# A nanobody interface with an actinomycete DUF6900 protein

The starting design is a 124-residue nanobody that sits against a mostly helical surface of its target, a DUF6900 domain-containing protein from Actinomycetes.

Target sequence: MTTTMSREDLNQLLTEITNERFDYIPTLEQRLSDELDFHEVSIWGLRQILTQAFEAGLKAGNNGITTITD

Starting design: EVQLVESGGGLVQPGGSLRLSCAASGFRLVLILGIGWVRRAPGKGEELVARLSPITDTTSYADSVKGRFTISADISKNTAYLQMNSLRVEDTAVYYCAKVRVNTNSGRYYVDYWGQGTLVTVSS

Predicted complex (target, then binder):
């Protein structure tokens, strides 16, 4: 059982959480363009994805994942 | 490399039961938004029959199978299951384990990875 999660896996999970709610945001990676990197989101949608990210962290911790590695 | 390996399909009589298994490798089930089962039958198209979110501990089912099918997972074995009870001839299909996302605005689902599929035939 691993106790670590890679930064890449974390970024992928956060991207999926975001994209499920805001389907026009395909990635959280910088694409070095204001048109690609800036998006409008609703306050309630933002709260929803932040809550899901927090819940994912709680779930990971409950399953022994305590460290994110680069 | 992500792999989803199904097992448990076969021939069963109407009213019978089968349990499908899906062993995942290349990722941890506890860290994904959704694992599910999609079925395909000739002339009937594609249907997401069950989805489990390991992160939120929620499940959802197609109306056609509600009350008869149960999705579950064993996190320690990195394996998802579909318990199929009270099977009907119309449940005959190839069943695919799938890593899925569901768009909350449209309700459409998207498959990130497919298993190879396992055939379930319900016939007397």
């Amino acid at each position: 059982m691993t106790t670590t999660m890679s930064r890449e896996d974390l970024n992928q999970l956060l991207t999926e959480i975001t994209n499920e709610r805001f389907d026009y945001i395909p990635t959280l990676e910088q694409r070095l363009s204001d048109e690609l990197d800036f998006h409008e989101v609703s306050i309630w949608g933002l709260r929803q994805i932040l809550t899901q990210a927090f819940e994912a962290g709680l779930k990971a911790g409950n399953n022994g994942i305590t460290t994110i590695t680069d | 490399e992500v792999q989803l390996v199904e097992s448990g399909g076969g021939l069963v009589q109407p009213g019978g039961s089968l349990r499908l298994s899906c062993a995942a490798s290349g990722f941890r089930l506890v860290l994904i938004l959704g694992i599910g089962w999609v079925r395909r039958a000739p002339g009937k198209g594609e249907e997401l029959v069950a989805r489990l979110s390991p992160i939120t501990d929620t499940t959802s089912y197609a109306d056609s199978v509600k009350g008869r099918f149960t999705i579950s997972a064993d996190i320690s074995k990195n394996t998802a299951y579909l318990q199929m009870n009270s099977l009907r001839v119309e449940d005959t299909a190839v069943y695919y384990c799938a890593k899925v996302r569901v768009n909350t605005n449209s309700g459409r689902y998207y498959v990130d990875y497919w298993g190879q599929g396992t055939l379930v035939t319900v016939s007397s």

All structures and binding outcomes here are computed predictions, and none has been measured. Numbering is sequential along each chain and follows no antibody scheme.

All three binding loops meet the target. In CDR1, Val30 lies against target Lys59 and Asn63, Leu31 against target Met5, Ala60 and Ile65, and Leu33 against target Glu16, Ile17 and Glu20. In CDR2, Arg51 and Asp57 form salt bridges with target Glu20 and Lys59, respectively. CDR3 follows an acidic stretch from target Glu16 to Asp23.

## CDR1 and the flanking polar contacts

Trial 1 puts tyrosine in place of Leu31 and methionine in place of Asp57. For this variant, the predicted affinity declines, so the start remains the working design. The variant cannot be placed reliably on the target. One mutation brings a hydroxyl group to a nonpolar patch and the other removes the charge that pairs with target Lys59, so either could be responsible.

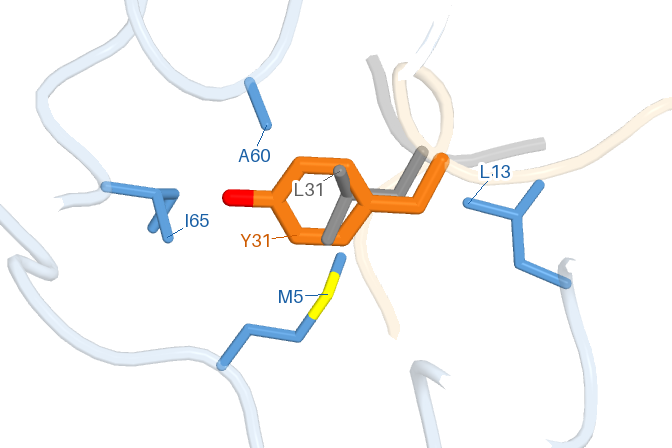
Tyrosine in place of Leu31, with the old side chain gray, the new one orange, and target Met5, Leu13, Ala60 and Ile65 blue. These views use one predicted model apiece and draw its polar contacts as dashes; a bond that most other predictions lack is treated as absent in the text.

Trial 2 puts asparagine in place of Ser53 and glutamine in place of Arg101. Benchmarked against the working design, the variant ranks higher for predicted binding, and both mutations are carried forward. Neither residue at binder position 53 makes a consistent contact. Gln101 still rests on target Glu16 but gives up the arginine's contact with target Glu20 and its hydrogen bond to target Asn19, while binder Leu33 now reaches target Leu13. These changes do not clearly explain the gain or assign it to either mutation.

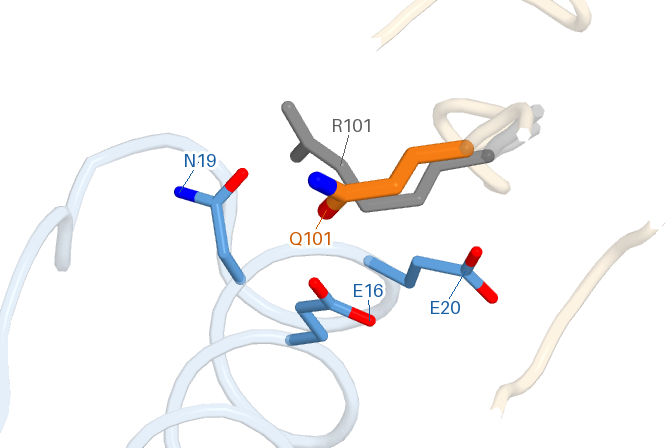
Glutamine in place of Arg101, with target Glu16, Asn19 and Glu20.

Trial 3 combines leucine in place of Val30 with arginine in place of Gln101. In their presence, modelled binding appears unaffected, and neither is kept. The longer Leu30 adds contacts with target Ala60 and Ile65, but binder Leu31 loses its hold on that same isoleucine, which suggests that packing is merely redistributed. Arg101, like the glutamine, lies against target Glu16.

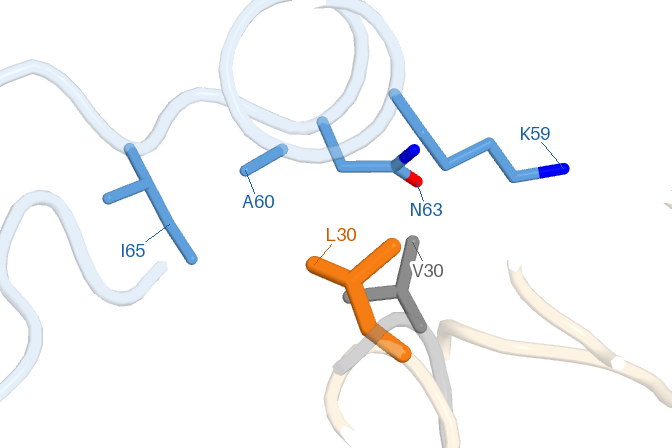
Leucine in place of Val30, with target Lys59, Ala60, Asn63 and Ile65.

Trial 4 pairs leucine in place of Val30 with tyrosine in place of Asp57. Modelled in complex with the target, this variant is seemingly a much weaker binder, and it is set aside. No dependable binding geometry emerges. Because Leu30 is tolerated in the preceding trial, suspicion falls on Tyr57, a bulky, neutral residue that cannot reproduce the salt bridge to target Lys59.

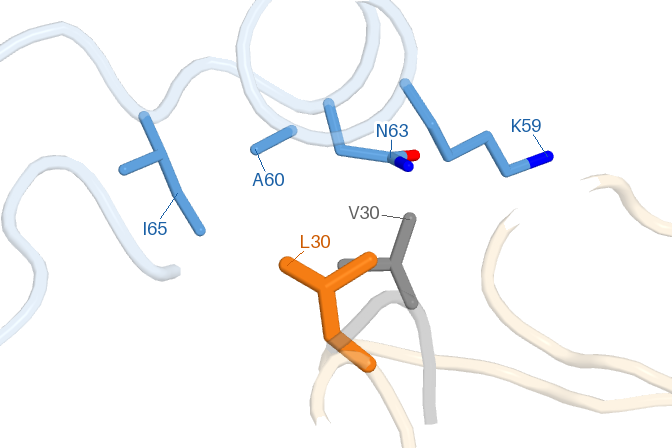
Leucine in place of Val30, beside target Lys59, Ala60, Asn63 and Ile65.

Trial 5 puts alanine in place of Leu33 and tryptophan in place of Tyr110. The predicted affinity declines sharply, and the working design stands. Binder Leu33 normally spans target Leu13, Glu16, Ile17 and Glu20 along one helix face, whereas Tyr110 has no persistent partner. The variant's placement is uncertain, but a methyl group is probably too small to cover that face. A cost from the tryptophan cannot be excluded.

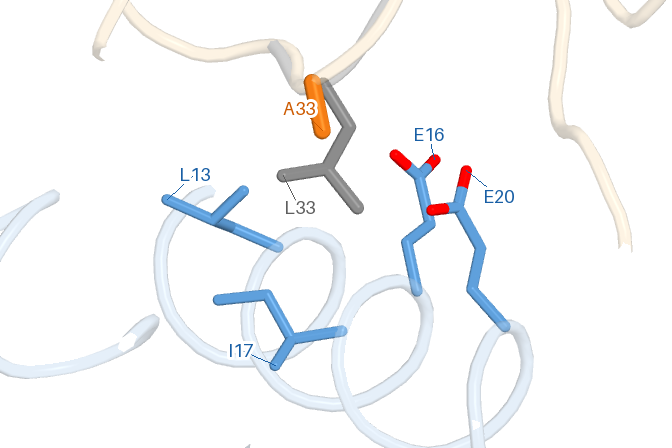
Alanine in place of Leu33, laid onto the earlier design's pose, with target Leu13, Glu16, Ile17 and Glu20.

Trial 6 tests leucine in place of Val30 alone. It ranks about equally with the working design for predicted binding and is not retained. Again Leu30 gains contact with target Ile65 as binder Leu31 loses it. This neutral result strengthens the inference that Tyr57 causes the large loss in trial 4.

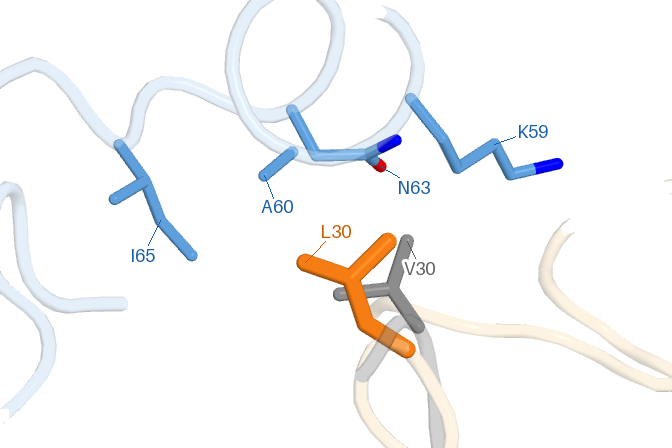
Leucine in place of Val30, near target Lys59, Ala60, Asn63 and Ile65.

## The acidic stretch and neighbouring helix faces

Trial 7 introduces arginine in place of Val102. In its presence, computed binding appears diminished, so valine stays. The valine's backbone hydrogen bond to target Glu20 gives way to hydrogen bonds with target Asn19 and the backbone of target Pro26, and the nanobody shifts. Binder Arg28 picks up target Thr2 and Asn63, and Val30 trades target Lys59 for Ile65, but Leu33 leaves target Glu16 and Ile17. The new contacts apparently fail to repay those displaced.

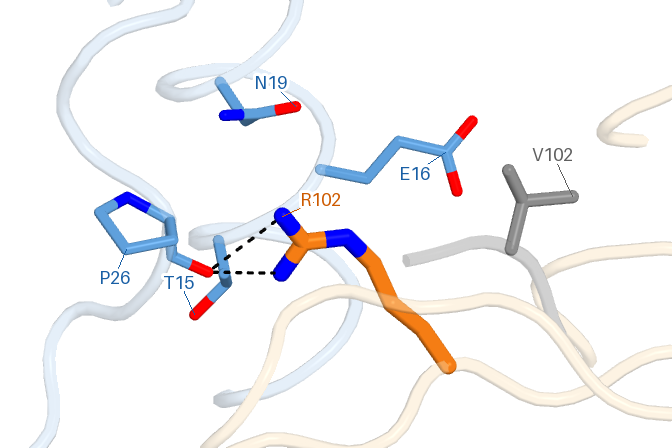
Arginine in place of Val102, with the old binder laid onto the new pose and target Thr15, Glu16, Asn19 and Pro26 drawn.

Trial 8 puts alanine in place of Leu33 and threonine in place of Gln101. As modelled, the variant is seemingly a far weaker binder, and it is dropped. Its position on the target is unresolved. Two large losses now share Ala33 alongside different partners, which points to lost helix packing, although the alanine is never tested alone.

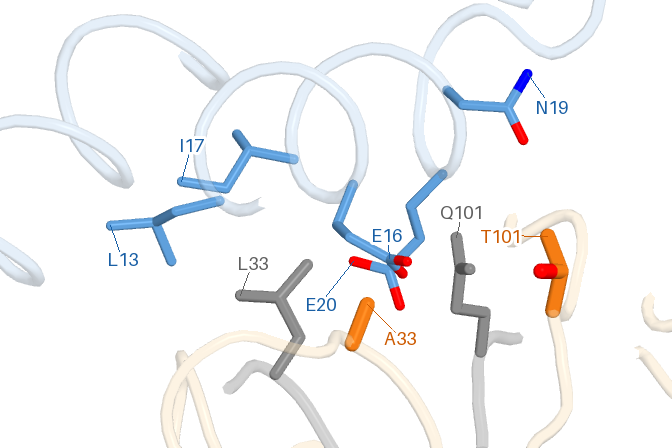
Alanine in place of Leu33 and threonine in place of Gln101, with target Leu13, Glu16, Ile17, Asn19 and Glu20.

Trial 9 puts glutamate in place of Val30. The expected affinity declines, and the mutation is not kept. Glu30 touches target Lys59 and Asn63 just as valine does, and binder Leu31 picks up target Ala60, but no salt bridge forms with the lysine. A plausible cost is the partial removal of water from a carboxylate that gains no charge partner.

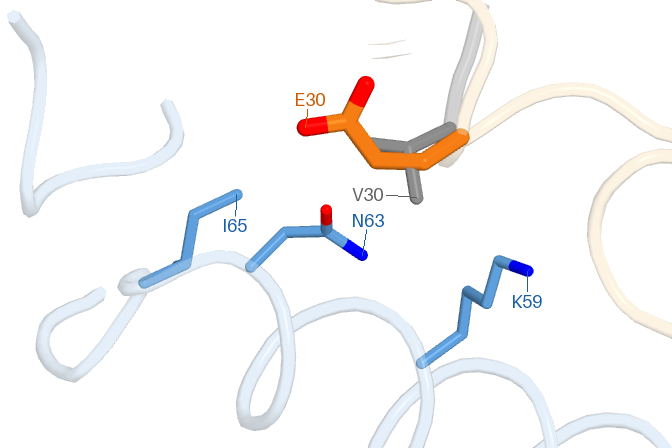
Glutamate in place of Val30, with target Lys59, Asn63 and Ile65.

Trial 10 combines histidine in place of Thr56 with serine in place of Tyr110. Against the working design, the pair ranks about equally for computed binding, and neither is adopted. His56 forms a hydrogen bond to target Glu55, which threonine only grazes, and binder position 110 still has no regular partner. Meanwhile target Glu20 loses its packing with binder Leu33 and its hydrogen bonds with the backbones of binder Val102 and Thr104. The gain and losses may cancel.

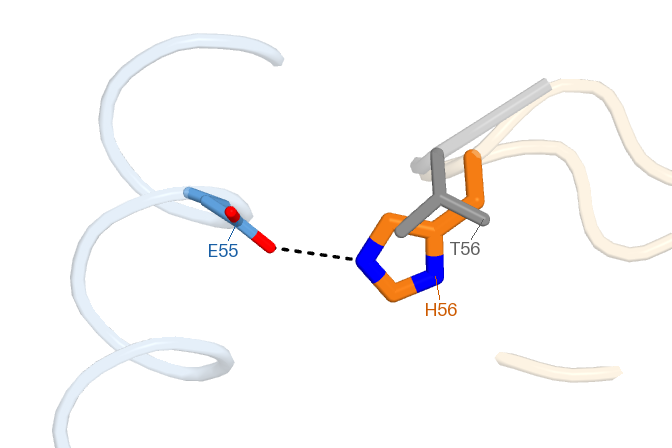
Histidine in place of Thr56, with target Glu55.

Trial 11 puts leucine in place of Val30 and phenylalanine in place of Leu31. With both present, predicted binding appears enhanced, and this variant becomes the working design. Leu30 covers target Lys59, Ala60, Asn63 and Ile65, while Phe31 retains target Met5 and Ile65 and extends to target Asp9. The two neighbours now share the isoleucine. Since Leu30 alone is neutral, the broad aromatic ring probably supplies the gain, though it may need Leu30 beside it.

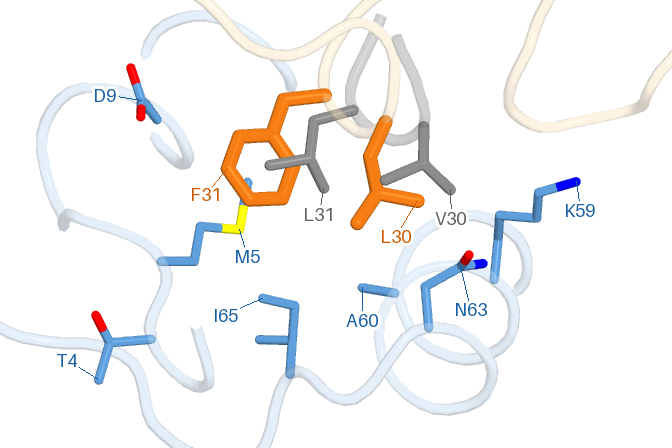
Phenylalanine in place of Leu31 and leucine in place of Val30, with target Thr4, Met5, Asp9, Lys59, Ala60, Asn63 and Ile65.

## Polar side chains of CDR3

Trial 12 tests arginine in place of Gln101 alone. Modelled with the target, the variant is seemingly no different as a binder, so glutamine stays. Arg101 keeps the contact with target Glu16 and adds a hydrogen bond to target Asn19, without evident benefit. This hints that Asn53 matters to the gain in trial 2, although the surrounding sequence now differs.

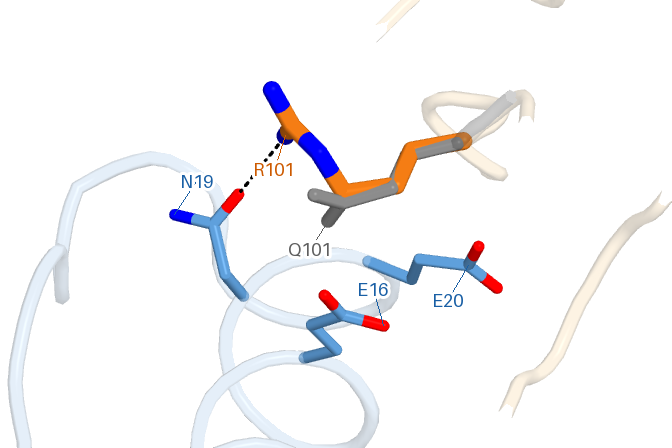
Arginine in place of Gln101, with target Glu16, Asn19 and Glu20.

Trial 13 puts asparagine in place of Gln101 and aspartate in place of Asn105. The predicted affinity holds steady, and the working design is unchanged. The shorter Asn101 only brushes target Glu16 and Glu20, and Asp105 remains at the fringe of target Arg21 without forming a salt bridge. Target Glu20 also loses its hydrogen bond to binder Val102 and its packing with binder Thr104, so this edge seems to tolerate some loosening.

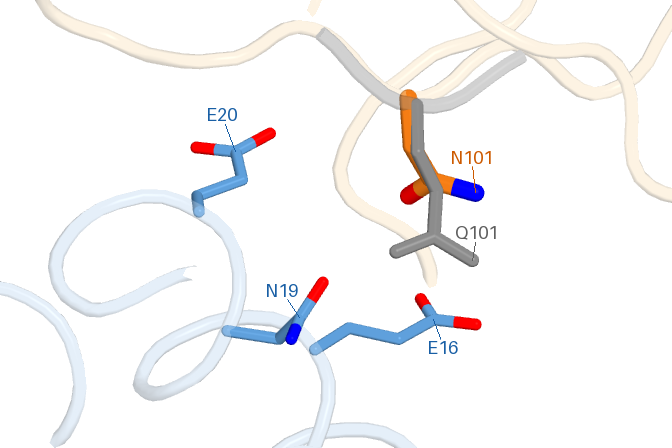
Asparagine in place of Gln101, with target Glu16, Asn19 and Glu20.

Trial 14 introduces serine in place of Thr104. Benchmarked against the working design, it ranks about level for predicted binding and is not carried forward. Serine preserves both the backbone and side-chain hydrogen bonds to the main chain of target Glu20, losing only the packing against that residue. The threonine methyl group therefore seems dispensable.

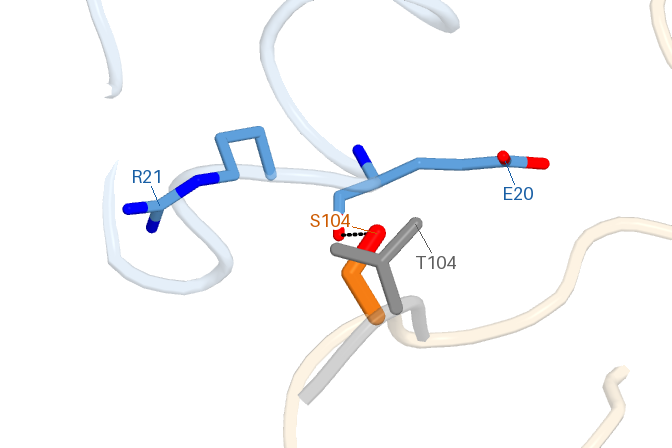
Serine in place of Thr104, with target Glu20 and Arg21.

## Nonpolar side chains across the three loops

Trial 15 puts tyrosine in place of Leu33. With this mutation, modelled binding appears diminished, and leucine is retained. Tyr33 still lies against target Leu13, Ile17 and Glu20, reaches and hydrogen-bonds to target Gln52, and bonds through its backbone to target Glu16. However, its packing on that glutamate disappears, as does the bond from binder Val102 to target Glu20. The rigid, polar-tipped ring may fit less comfortably than leucine despite its added hydrogen bonds.

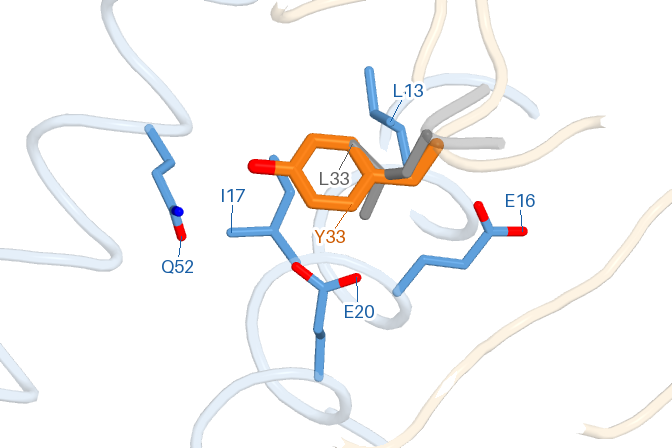
Tyrosine in place of Leu33, with target Leu13, Glu16, Ile17, Glu20 and Gln52.

Trial 16 puts leucine in place of Pro54. In the modelled complex, the variant is seemingly a stronger binder, and it becomes the working design. Leu54 keeps the same backbone hydrogen bond to target Lys59, and the changes lie around it. Binder Asn53 now bonds to target Gln52, Ile55 reaches target Ile17, and Leu33 gains a backbone bond to target Glu16 while leaving target Leu13. Removing proline's backbone constraint may let CDR2 settle more closely.

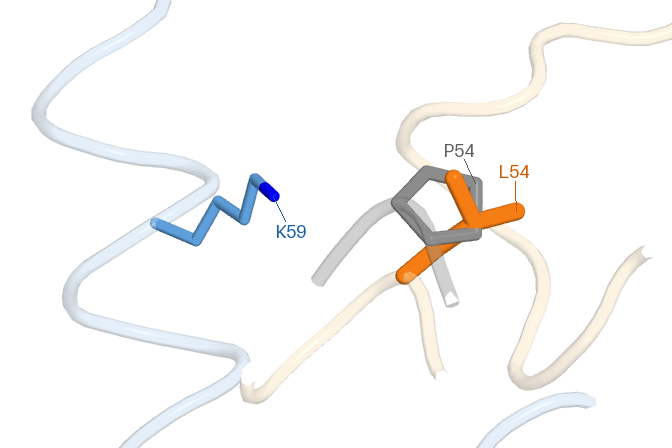
Leucine in place of Pro54, with target Lys59.

Trial 17 introduces lysine in place of Val102. The computed affinity declines steeply, so valine remains. Lys102 rests against target Glu20 with neither a salt bridge nor the former backbone hydrogen bond. Elsewhere, binder Arg28, Leu30 and Ile55 lose target Thr2, Ile65 and Ile17, respectively. As with arginine, a long cationic side chain here seems to disturb the seating of other loops, despite the acidic surface nearby.

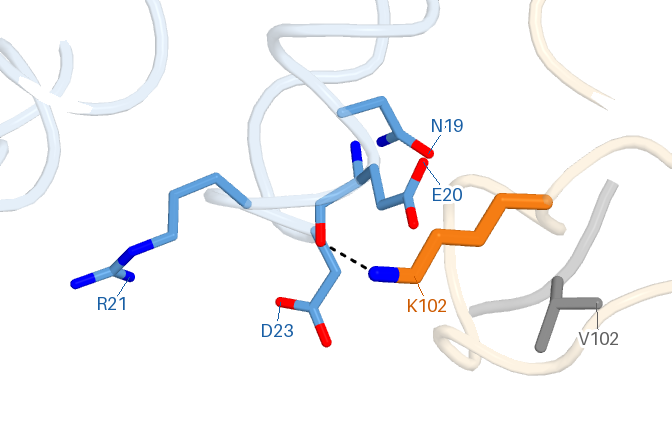
Lysine in place of Val102, with the old binder laid onto the new pose and target Asn19, Glu20, Arg21 and Asp23 drawn.

Trial 18 puts isoleucine in place of Phe31. Against the working design, it ranks lower for predicted binding, and phenylalanine stays. Ile31 touches target Met5 and Asp9 but no longer target Ile65. Binder Arg28 moves its hydrogen bond from target Thr2 to the backbone of target Thr4, and Ile55 gains target Leu13. The smaller, branched side chain apparently cannot span the patch as the ring does.

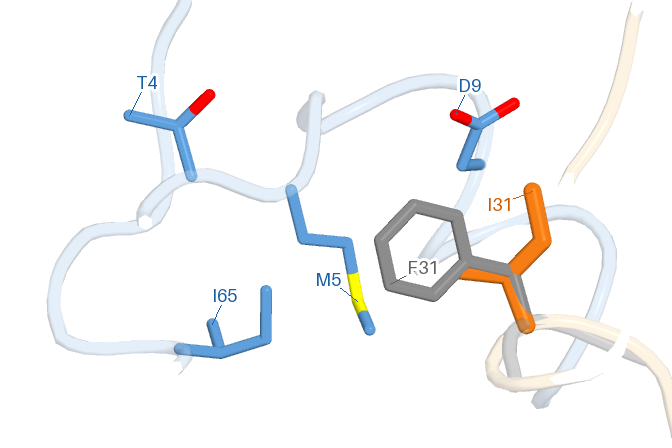
Isoleucine in place of Phe31, with target Thr4, Met5, Asp9 and Ile65.

## The whole interface

The best design overall is that of trial 16, which differs from the start by Leu30, Phe31, Asn53, Leu54 and Gln101. It ranks far above the start for predicted binding, and its interface is modelled with confidence.

Final design: EVQLVESGGGLVQPGGSLRLSCAASGFRLLFILGIGWVRRAPGKGEELVARLNLITDTTSYADSVKGRFTISADISKNTAYLQMNSLRVEDTAVYYCAKVQVNTNSGRYYVDYWGQGTLVTVSS

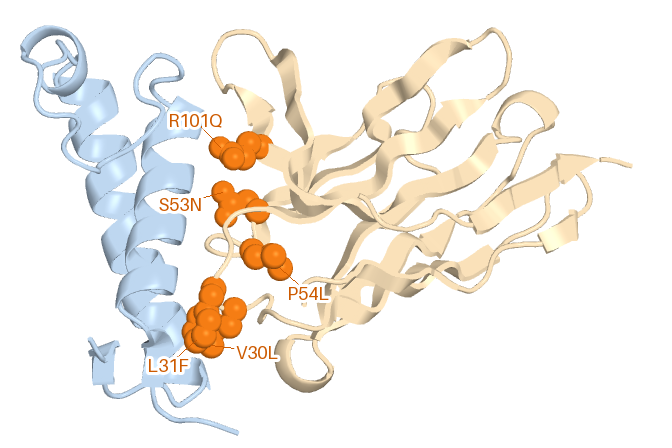
The final complex, with the target pale blue, the binder pale orange and the side chains that differ from the start as orange spheres.

The predictions favor well-fitted nonpolar side chains in CDR1. Phenylalanine at binder position 31 bridges target Met5, Asp9 and Ile65, with leucine beside it at 30, and leucine at 33 covers the helix bearing target Glu16, Ile17 and Glu20. In CDR2, they favor leucine over proline at 54, accompanied by Asn53 bonding to target Gln52 and Ile55 packing against target Ile17 and Ala56.

Charge pairs surround this packing. Binder Asp57, opposite target Lys59, appears worth preserving. Binder Arg51, Lys99 and Arg108 pair with target Glu20, Glu16 and Asp23, respectively, though no trial tests them. In CDR3, valine is the preferred residue of those tried at 102, whereas 101 accepts glutamine, arginine or asparagine and 104 accepts threonine or serine.

The predictions disfavor glutamate at binder position 30, isoleucine at 31, tyrosine and probably alanine at 33, and long cationic residues at 102. Extra side-chain hydrogen bonds bring no dependable gain in these trials, and the favored designs keep all three loops seated while extending their nonpolar contact with the target.